The target is a BolA family protein from Candidatus Bealeia paramacronuclearis.

Target sequence: MKKIHSKMPMREKIEKKLKTALDPQSLEVIDESHLHQGHSGSKSSGETHYFVRIGSAVFKNMNRIQQHRKVYEVLERELQSGVHALRIEVIAEA

Starting nanobody, numbered sequentially along the chain: QVQLQESGGGLVQAGGSLRLSCAASGSVPSDYILTWYRQAPGKQREWVATMLTESKILYASSVEGRFTLSRDNAKNTVYLQMNSLKPEDTAVYYCNLLIVTGEYWGQGTQVTVSS

Predicted structure:
Amino acid sequence: MKKIHSKMPMREKIEKKLKTALDPQSLEVIDESHLHQGHSGSKSSGETHYFVRIGSAVFKNMNRIQQHRKVYEVLERELQSGVHALRIEVIAEA
Amino acid sequence: QVQLQESGGGLVQAGGSLRLSCAASGSVPSDYILTWYRQAPGKQREWVATMLTESKILYASSVEGRFTLSRDNAKNTVYLQMNSLKPEDTAVYYCNLLIVTGEYWGQGTQVTVSS
């Protein structure tokens, strides 16, 4: 596998930040940009709409609002630099 | 339950300003996240700005410096002040409220910016 030091895909950036900040036991980061293109026919980068499914012990004593705040704070830069939508599902600890 | 009503949309010339309101009624708790999205015809809905807390507000890079969120707790209303409007800001603007018990959407308000 070749390293691409200067051009990390947005999905990988999101995944790395969430792993580092939240040490999740469960994490899926899905690029959903293709599901939202409709009839635009656009050749968009495909890096604009993401679904995050995440479970982490960090969320143990947090309510739904605190959980969402935490994810937004971790991904602040990505939201400001090209992510147009972020859908979040927090998975309960087993 | 909670109901959301957007207002303040309309037709404005490029360079102009509008203030959108998202008024919440019903059992509105003090702790919430409020987000504005917009959707232009034939395009995907896009994030505009989020009030995470009263002191922590995030803006999309396309609107940063031009749009400002604020809230009036006495009226349970969040405002989106839109300055230096451009034709590309033309869209239906939606507010979204996330509280511990659920997620709520308004019906949207049309903003049209003519050149």

All structures and effects on binding described here are computed predictions, and none has been measured.

## Design 1: L52F and L98I

The template, meaning the best design so far, is initially the starting nanobody. L52F replaces a CDR2 leucine that lies against target Arg69 and Tyr72 and hydrogen-bonds to Arg69 through its backbone. L98I replaces a CDR3 leucine touching target Arg64, Ile65 and His68.

The pair is predicted to diminish binding sharply and is discarded. No reliable complex emerges, so there are no new contacts to examine. A phenyl ring may be too bulky at position 52, but the two changes cannot be separated here.

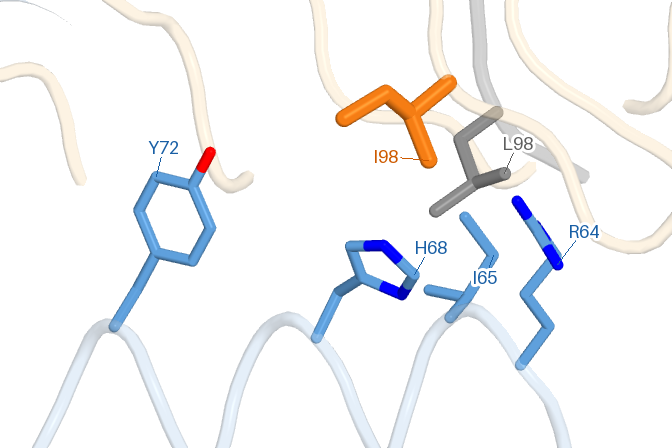
L98I near target Arg64, Ile65, His68 and Tyr72, with the old side chain in gray, the new one in orange and target residues in blue. Each close-up shows one of several predicted models, with close polar atoms joined by dashes; the text counts only contacts that most of the models share.

## Design 2: L58I

Leu58, in the binder's CDR2, rests against target Glu76. L58I keeps its size and hydrophobicity but moves the branch closer to the backbone.

Predicted binding is essentially unchanged, and the template keeps leucine. Isoleucine also touches Glu76, which suggests that this contact tolerates either shape.

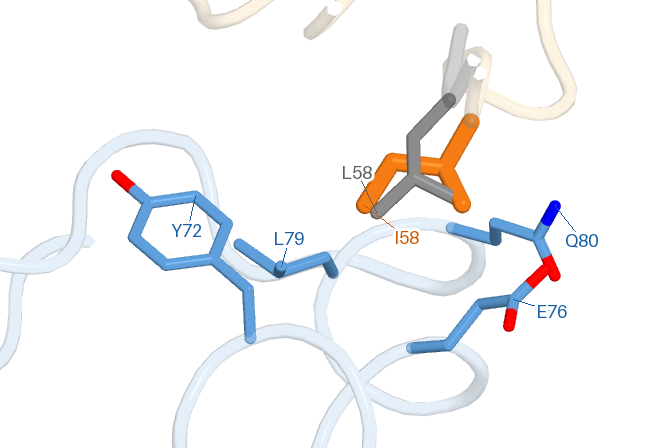
L58I with target Tyr72, Glu76, Leu79 and Gln80.

## Design 3: L52E

L52E puts a negative charge in place of the binder leucine that contacts target Arg69 and Tyr72.

This single change is predicted to diminish binding greatly and is not kept. The model cannot place the binder with confidence. Although glutamate could in principle pair with Arg69, it probably makes a poor partner for the Tyr72 ring and may be repelled by nearby target Glu73.

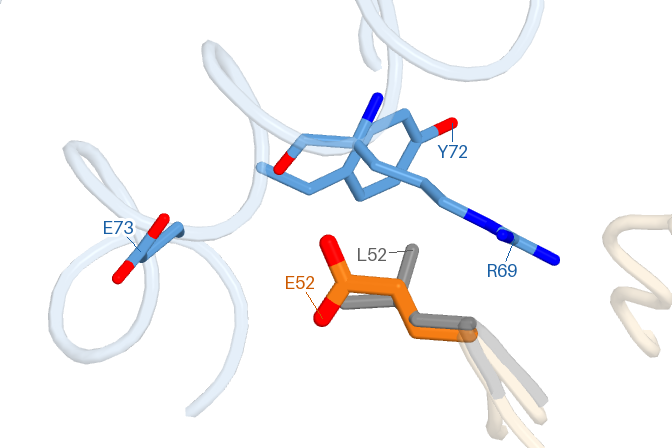
L52E with target Arg69, Tyr72 and Glu73.

## Design 4: T50F

Binder Thr50, in CDR2, touches only target Tyr72. T50F replaces this small polar side chain with an aromatic ring.

The change is predicted to boost binding, and this design becomes the template. Phe50 reaches target Leu79 as well as Tyr72. Binder Ile33 now also meets Tyr72, while framework Trp47 gains a hydrogen bond to the target's Leu79 backbone and a contact with Gln80. The ring likely fills hydrophobic space that threonine leaves open, helping its neighbours settle against the target helix.

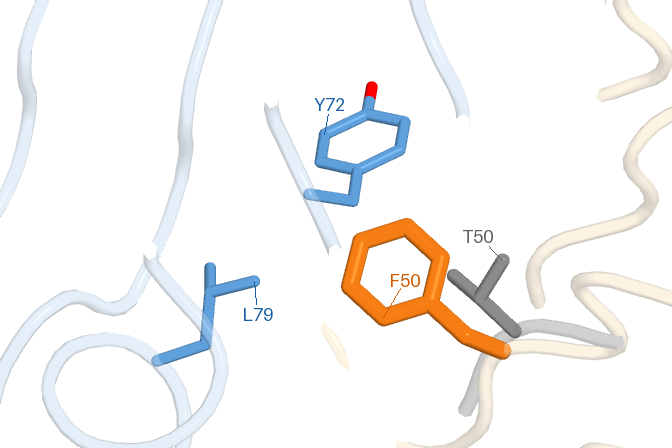
T50F with target Tyr72 and Leu79.

## Design 5: G102V

G102V adds a branched side chain to a CDR3 glycine that only grazes target Arg64.

A large loss of binding is predicted, so glycine stays. Valine is just as marginally in contact with Arg64, and the contacts do not explain the result. One possibility is that the loop needs a backbone conformation that glycine adopts easily and valine does not.

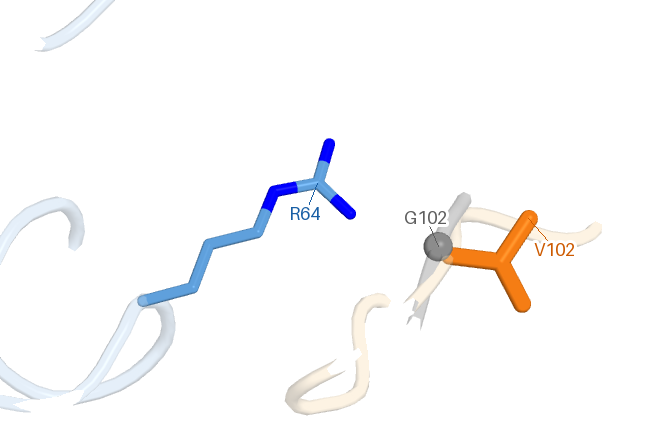
G102V beside target Arg64.

## Design 6: D31V and L58K

D31V removes the CDR1 aspartate that forms a salt bridge with target Arg69. L58K places a positive charge where binder Leu58 touches target Glu76.

Together they are predicted to diminish binding severely, and neither is retained. No dependable binding arrangement is found. Losing the salt bridge is a plausible cause, although lysine could contribute, since binder Lys56 already pairs with Glu76 and a second positive charge may be unwelcome.

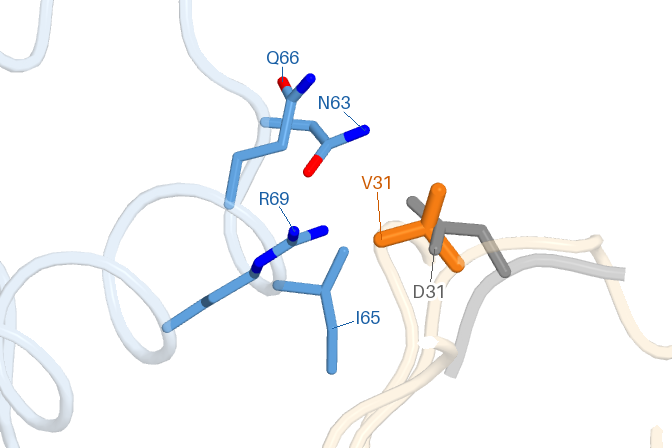
D31V with target Asn63, Ile65, Gln66 and Arg69.

## Design 7: L98H

L98H introduces a polar ring where binder Leu98 lies against target Arg64, Ile65 and His68.

Binding is predicted to diminish, leaving the template as it was. His98 hydrogen-bonds to Arg64 and still touches Ile65 and His68. The added bond apparently does not make up for replacing an aliphatic side chain, perhaps because partly burying histidine costs it favorable interactions with water.

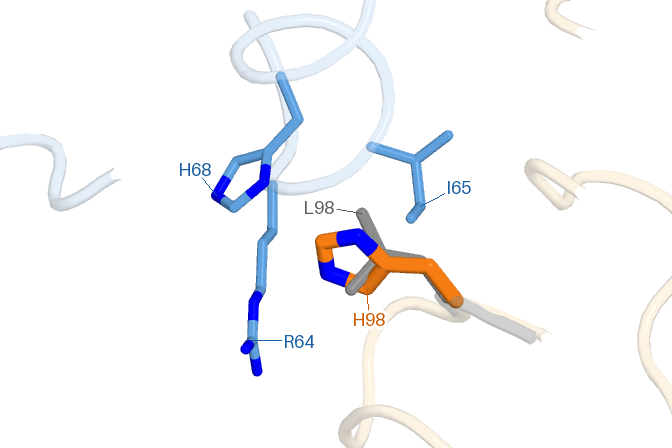
L98H with target Arg64, Ile65 and His68.

## Design 8: L98I and V100D

Both changes lie in CDR3. L98I reshapes the leucine contacting target Arg64, Ile65 and His68, and V100D puts an acid in place of a valine touching target Asn63.

The combination is predicted to boost binding and becomes the template. Ile98 contacts Arg64 and His68 but not Ile65. Asp100 stays against Asn63 and adds hydrogen bonding with Arg64, involving the backbone of each residue. An acid may suit this positively charged region, though neither change can be credited alone. The tolerance of Ile98 here points to Phe52 as the likelier problem in design 1.

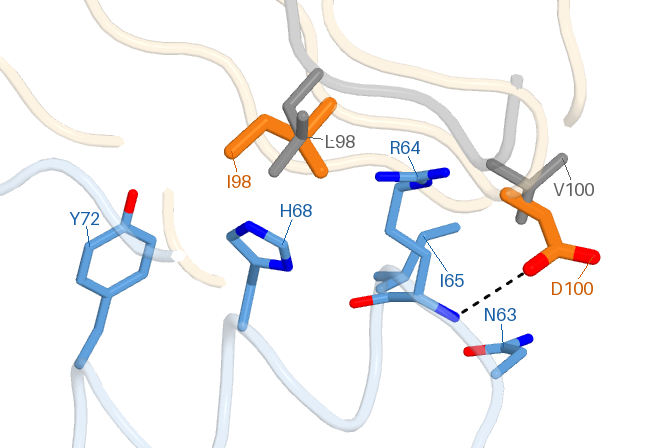
L98I and V100D with target Asn63, Arg64, Ile65, His68 and Tyr72.

## Design 9: T53S and E103T

T53S removes a methyl group from a CDR2 threonine touching target Arg69. E103T shortens and neutralizes a CDR3 glutamate that has no consistent contact with the target.

These changes are predicted to boost binding, and both enter the template. Ser53 still touches Arg69. Thr103 hydrogen-bonds to target Arg64, as do the backbones of binder Ile99 and Gly102. In exchange, the binder loses the backbone bonds from Tyr32 to Arg69 and from Asp100 to Arg64. Ile98 leaves Arg64 and now lies against target His68 and Tyr72. The gain may come from CDR3 arranging itself more closely around the arginine.

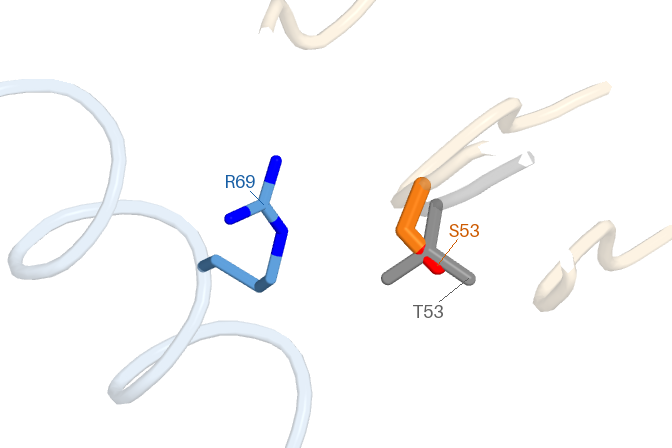
T53S beside target Arg69.

## Design 10: S53W and I98H

S53W greatly enlarges the binder serine next to target Arg69. I98H replaces the isoleucine resting on target His68 and Tyr72.

Predicted binding falls steeply, and the design is set aside. Trp53 touches Arg69 and target Glu73, while His98 contacts Arg64, Ile65 and His68 and hydrogen-bonds to Arg64. Binder Tyr32 regains its bond to Arg69, but Gly102 and Thr103 lose theirs to Arg64, and Ile33 leaves His68. Histidine, already unfavorable in design 7, may disrupt CDR3 here; the tryptophan's share is unknown.

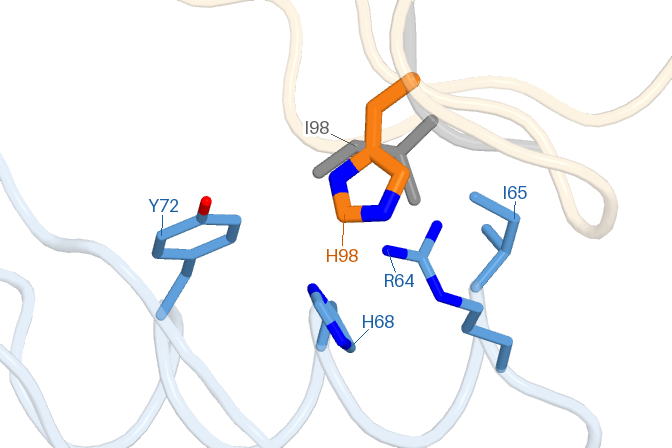
I98H with target Arg64, Ile65, His68 and Tyr72.

## Design 11: F50T and I98F

F50T restores threonine where binder Phe50 spans target Tyr72 and Leu79. I98F puts an aromatic ring in place of the isoleucine contacting target His68 and Tyr72.

The pair is predicted to diminish binding markedly and is dropped. Thr50 reaches only Tyr72, and Phe98 sits against Arg64, Ile65 and His68. Despite some added contacts elsewhere, binder Ile33 loses Tyr72, and Trp47 loses its hydrogen bonds to the backbones of target Leu79 and Val83. This largely undoes the gains of design 4, so removing Phe50 probably explains part of the decline.

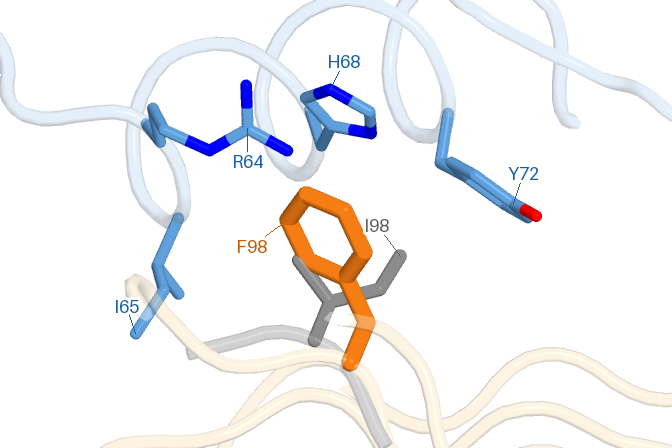
I98F with target Arg64, Ile65, His68 and Tyr72.

## Design 12: D31R and G102W

D31R reverses the charge of the binder's salt-bridge partner for target Arg69. G102W adds a large ring system to the glycine whose backbone bonds to target Arg64.

A severe drop in binding is predicted, and the template stands. The model yields no trustworthy complex. Either change could be responsible: Arg31 would face a like charge, and Trp102 occupies a position where even valine is poorly tolerated.

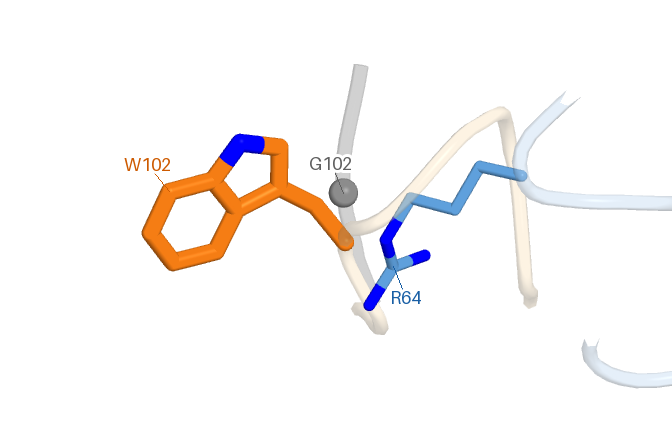
G102W beside target Arg64, with the variant laid onto the template's pose.

## Design 13: I98Q and I99S

I98Q and I99S make adjacent CDR3 isoleucines polar. Ile98 touches target His68 and Tyr72, and Ile99 bonds to target Arg64 through its backbone.

The result is predicted to diminish binding and is not adopted. Gln98 hydrogen-bonds to His68 and Tyr72 while staying against the latter, and Ser99 preserves the backbone bond. As with histidine, polar bonds from position 98 seem a poor substitute for aliphatic contact, although losing the Ile99 side chain may also matter.

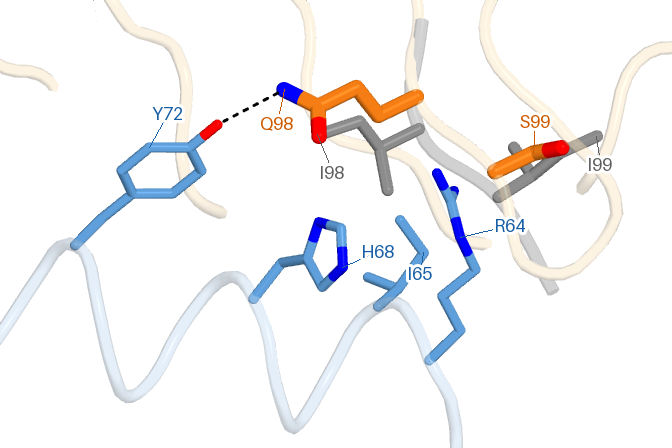
I98Q and I99S with target Arg64, Ile65, His68 and Tyr72.

## Design 14: S53T and I98L

S53T and I98L restore two starting residues. In the template, Ser53 touches target Arg69, and Ile98 touches target His68 and Tyr72.

The reversions are predicted to diminish binding, so serine and isoleucine remain. Thr53 keeps the Arg69 contact, Leu98 returns to target Arg64, Ile65 and His68, and binder Asp31 picks up Ile65. However, binder Ile99, Gly102 and Thr103 all lose their hydrogen bonds to Arg64. Leucine may compete for the space these bonds require, but its effect is not isolated from that of Thr53.

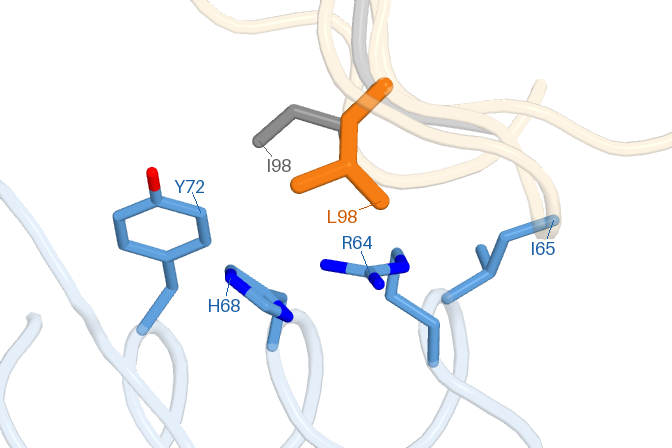
I98L with target Arg64, Ile65, His68 and Tyr72.

## Design 15: L52H and D100E

L52H replaces the binder leucine that rests on target Tyr72 and bonds through its backbone to Arg69. D100E lengthens an aspartate that now only brushes target Arg64 and Ile65.

Binding is predicted to diminish substantially, and both changes are discarded. His52 keeps the backbone bond and touches Arg69, Tyr72 and Glu73, while Glu100 hydrogen-bonds to the Arg64 backbone. Binder Asp31 gains target Ile65, and Tyr32 bonds to Arg69 again. These added contacts do not account for the decline; a polar ring may simply fit position 52 less well than leucine.

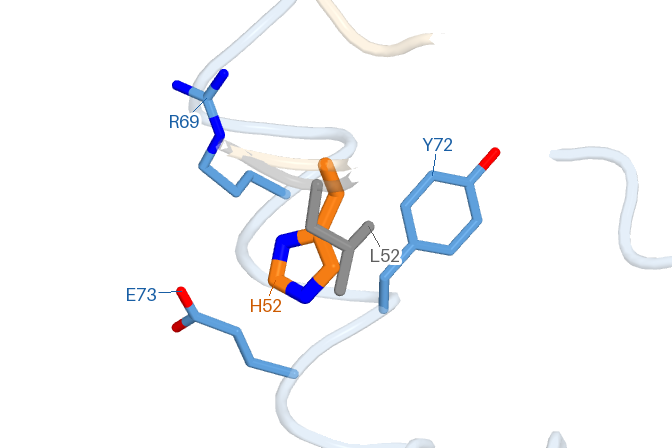
L52H with target Arg69, Tyr72 and Glu73.

## Design 16: L52H and I99T

L52H again replaces the leucine beside target Arg69 and Tyr72. It is paired with I99T, at a CDR3 residue whose backbone bonds to target Arg64.

This pairing is predicted to diminish binding and is not carried forward. His52, Asp31 and Tyr32 of the binder behave as in design 15, and Thr99 retains the backbone bond, but Phe50 loses contact with target Leu79. Histidine is common to both designs and is the likely liability, though it is never tested alone.

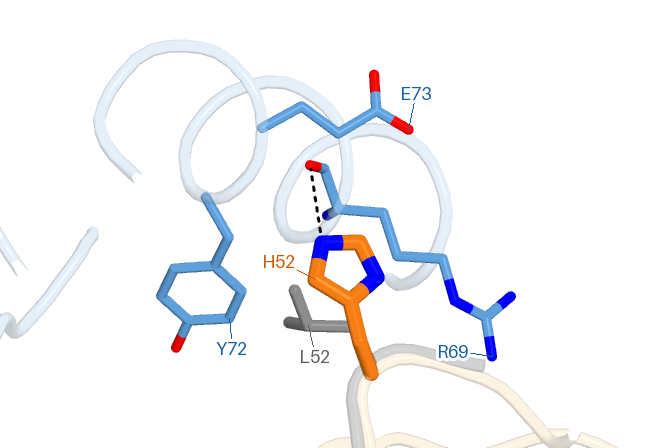
L52H with target Arg69, Tyr72 and Glu73.

## Design 17: T103E

T103E restores the starting glutamate in place of the binder threonine that hydrogen-bonds to target Arg64.

On its own, this reversion is predicted to diminish binding, and threonine is kept. Glu103 makes no lasting target contact. The backbone bonds from binder Ile99 and Gly102 to Arg64 disappear, while Ile98 and Asp100 resume their earlier interactions with it. This isolates a contribution from Thr103 to design 9 and suggests that its short hydroxyl side chain helps organize the loop around Arg64.

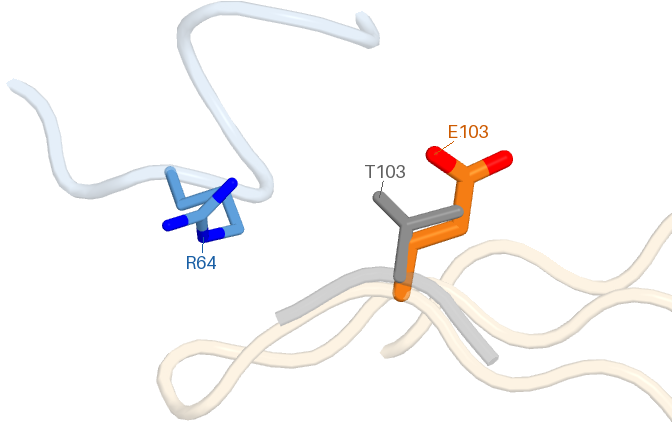
T103E beside target Arg64.

## Design 18: T103W

T103W substitutes a bulky aromatic residue for the same Arg64-bonded threonine.

The change is predicted to diminish binding strongly and is not retained. Trp103 lies against target His68 and hydrogen-bonds to it instead. As with glutamate, binder Ile99 and Gly102 lose their bonds to Arg64, and Ile98 and Asp100 revert to their earlier contacts. The new His68 interaction apparently cannot compensate, and the indole's bulk may add strain.

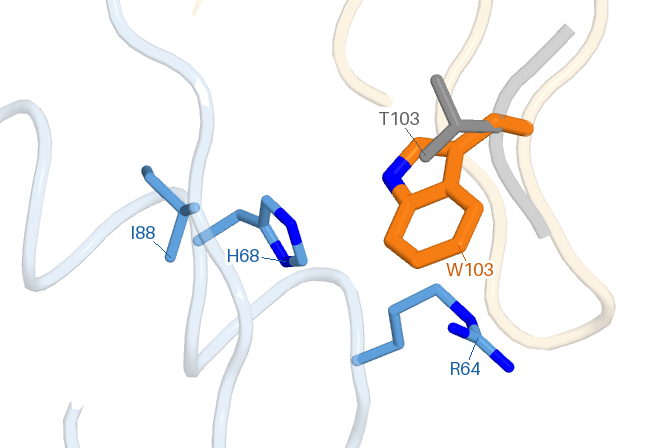
T103W with target Arg64, His68 and Ile88.

## The final design and the target's preferences

Design 9 is the best overall, carrying T50F, T53S, L98I, V100D and E103T. Its interface is modelled with confidence, and it is predicted to bind far better than the starting nanobody.

Final sequence: QVQLQESGGGLVQAGGSLRLSCAASGSVPSDYILTWYRQAPGKQREWVAFMLSESKILYASSVEGRFTLSRDNAKNTVYLQMNSLKPEDTAVYYCNLIIDTGTYWGQGTQVTVSS

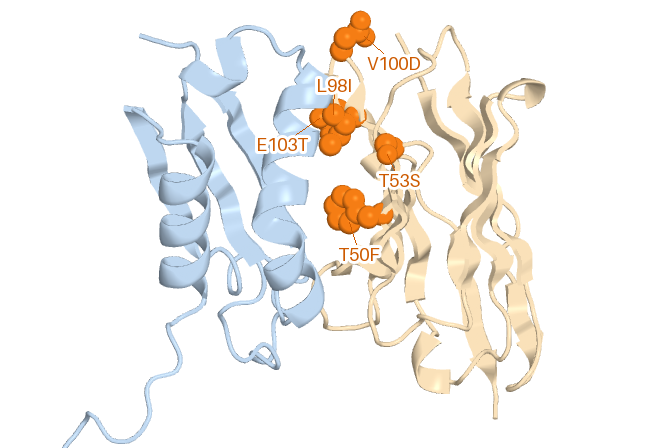
The final complex, with the target in pale blue, the binder in pale orange and side chains that differ from the start as orange spheres.

The interface centres on the target's helical surface from Arg64 to Leu79. There the predictions favor an aromatic ring at binder position 50 to span Tyr72 and Leu79, leucine at 52 against Tyr72, and isoleucine at 98 against His68 and Tyr72. Binder Ile33 adds to this hydrophobic core, and position 58 accepts leucine or isoleucine.

The target's charged residues call for specific partners. Arg69 pairs with binder Asp31, with a small serine nearby at 53, and Glu76 pairs with Lys56. Arg64 is best served by threonine at 103 together with the backbones of Ile99 and Gly102. Asp100 accompanies this arrangement, but its own value is unresolved. Framework residues Tyr37 and Gln44 through Trp47 extend the interface to target Ser33, His36, His49, Leu79 and Val83 through Ala85, although none of them is varied.

The predictions disfavor acid at binder position 52, histidine at 98, valine in place of Gly102, and glutamate or tryptophan at 103. Evidence from paired changes also argues against rings at 52, glutamine or phenylalanine at 98, and removing the negative charge at 31. Overall, they favor keeping the hydrophobic core and the Arg64 hydrogen bonds intact over adding new contacts at their expense.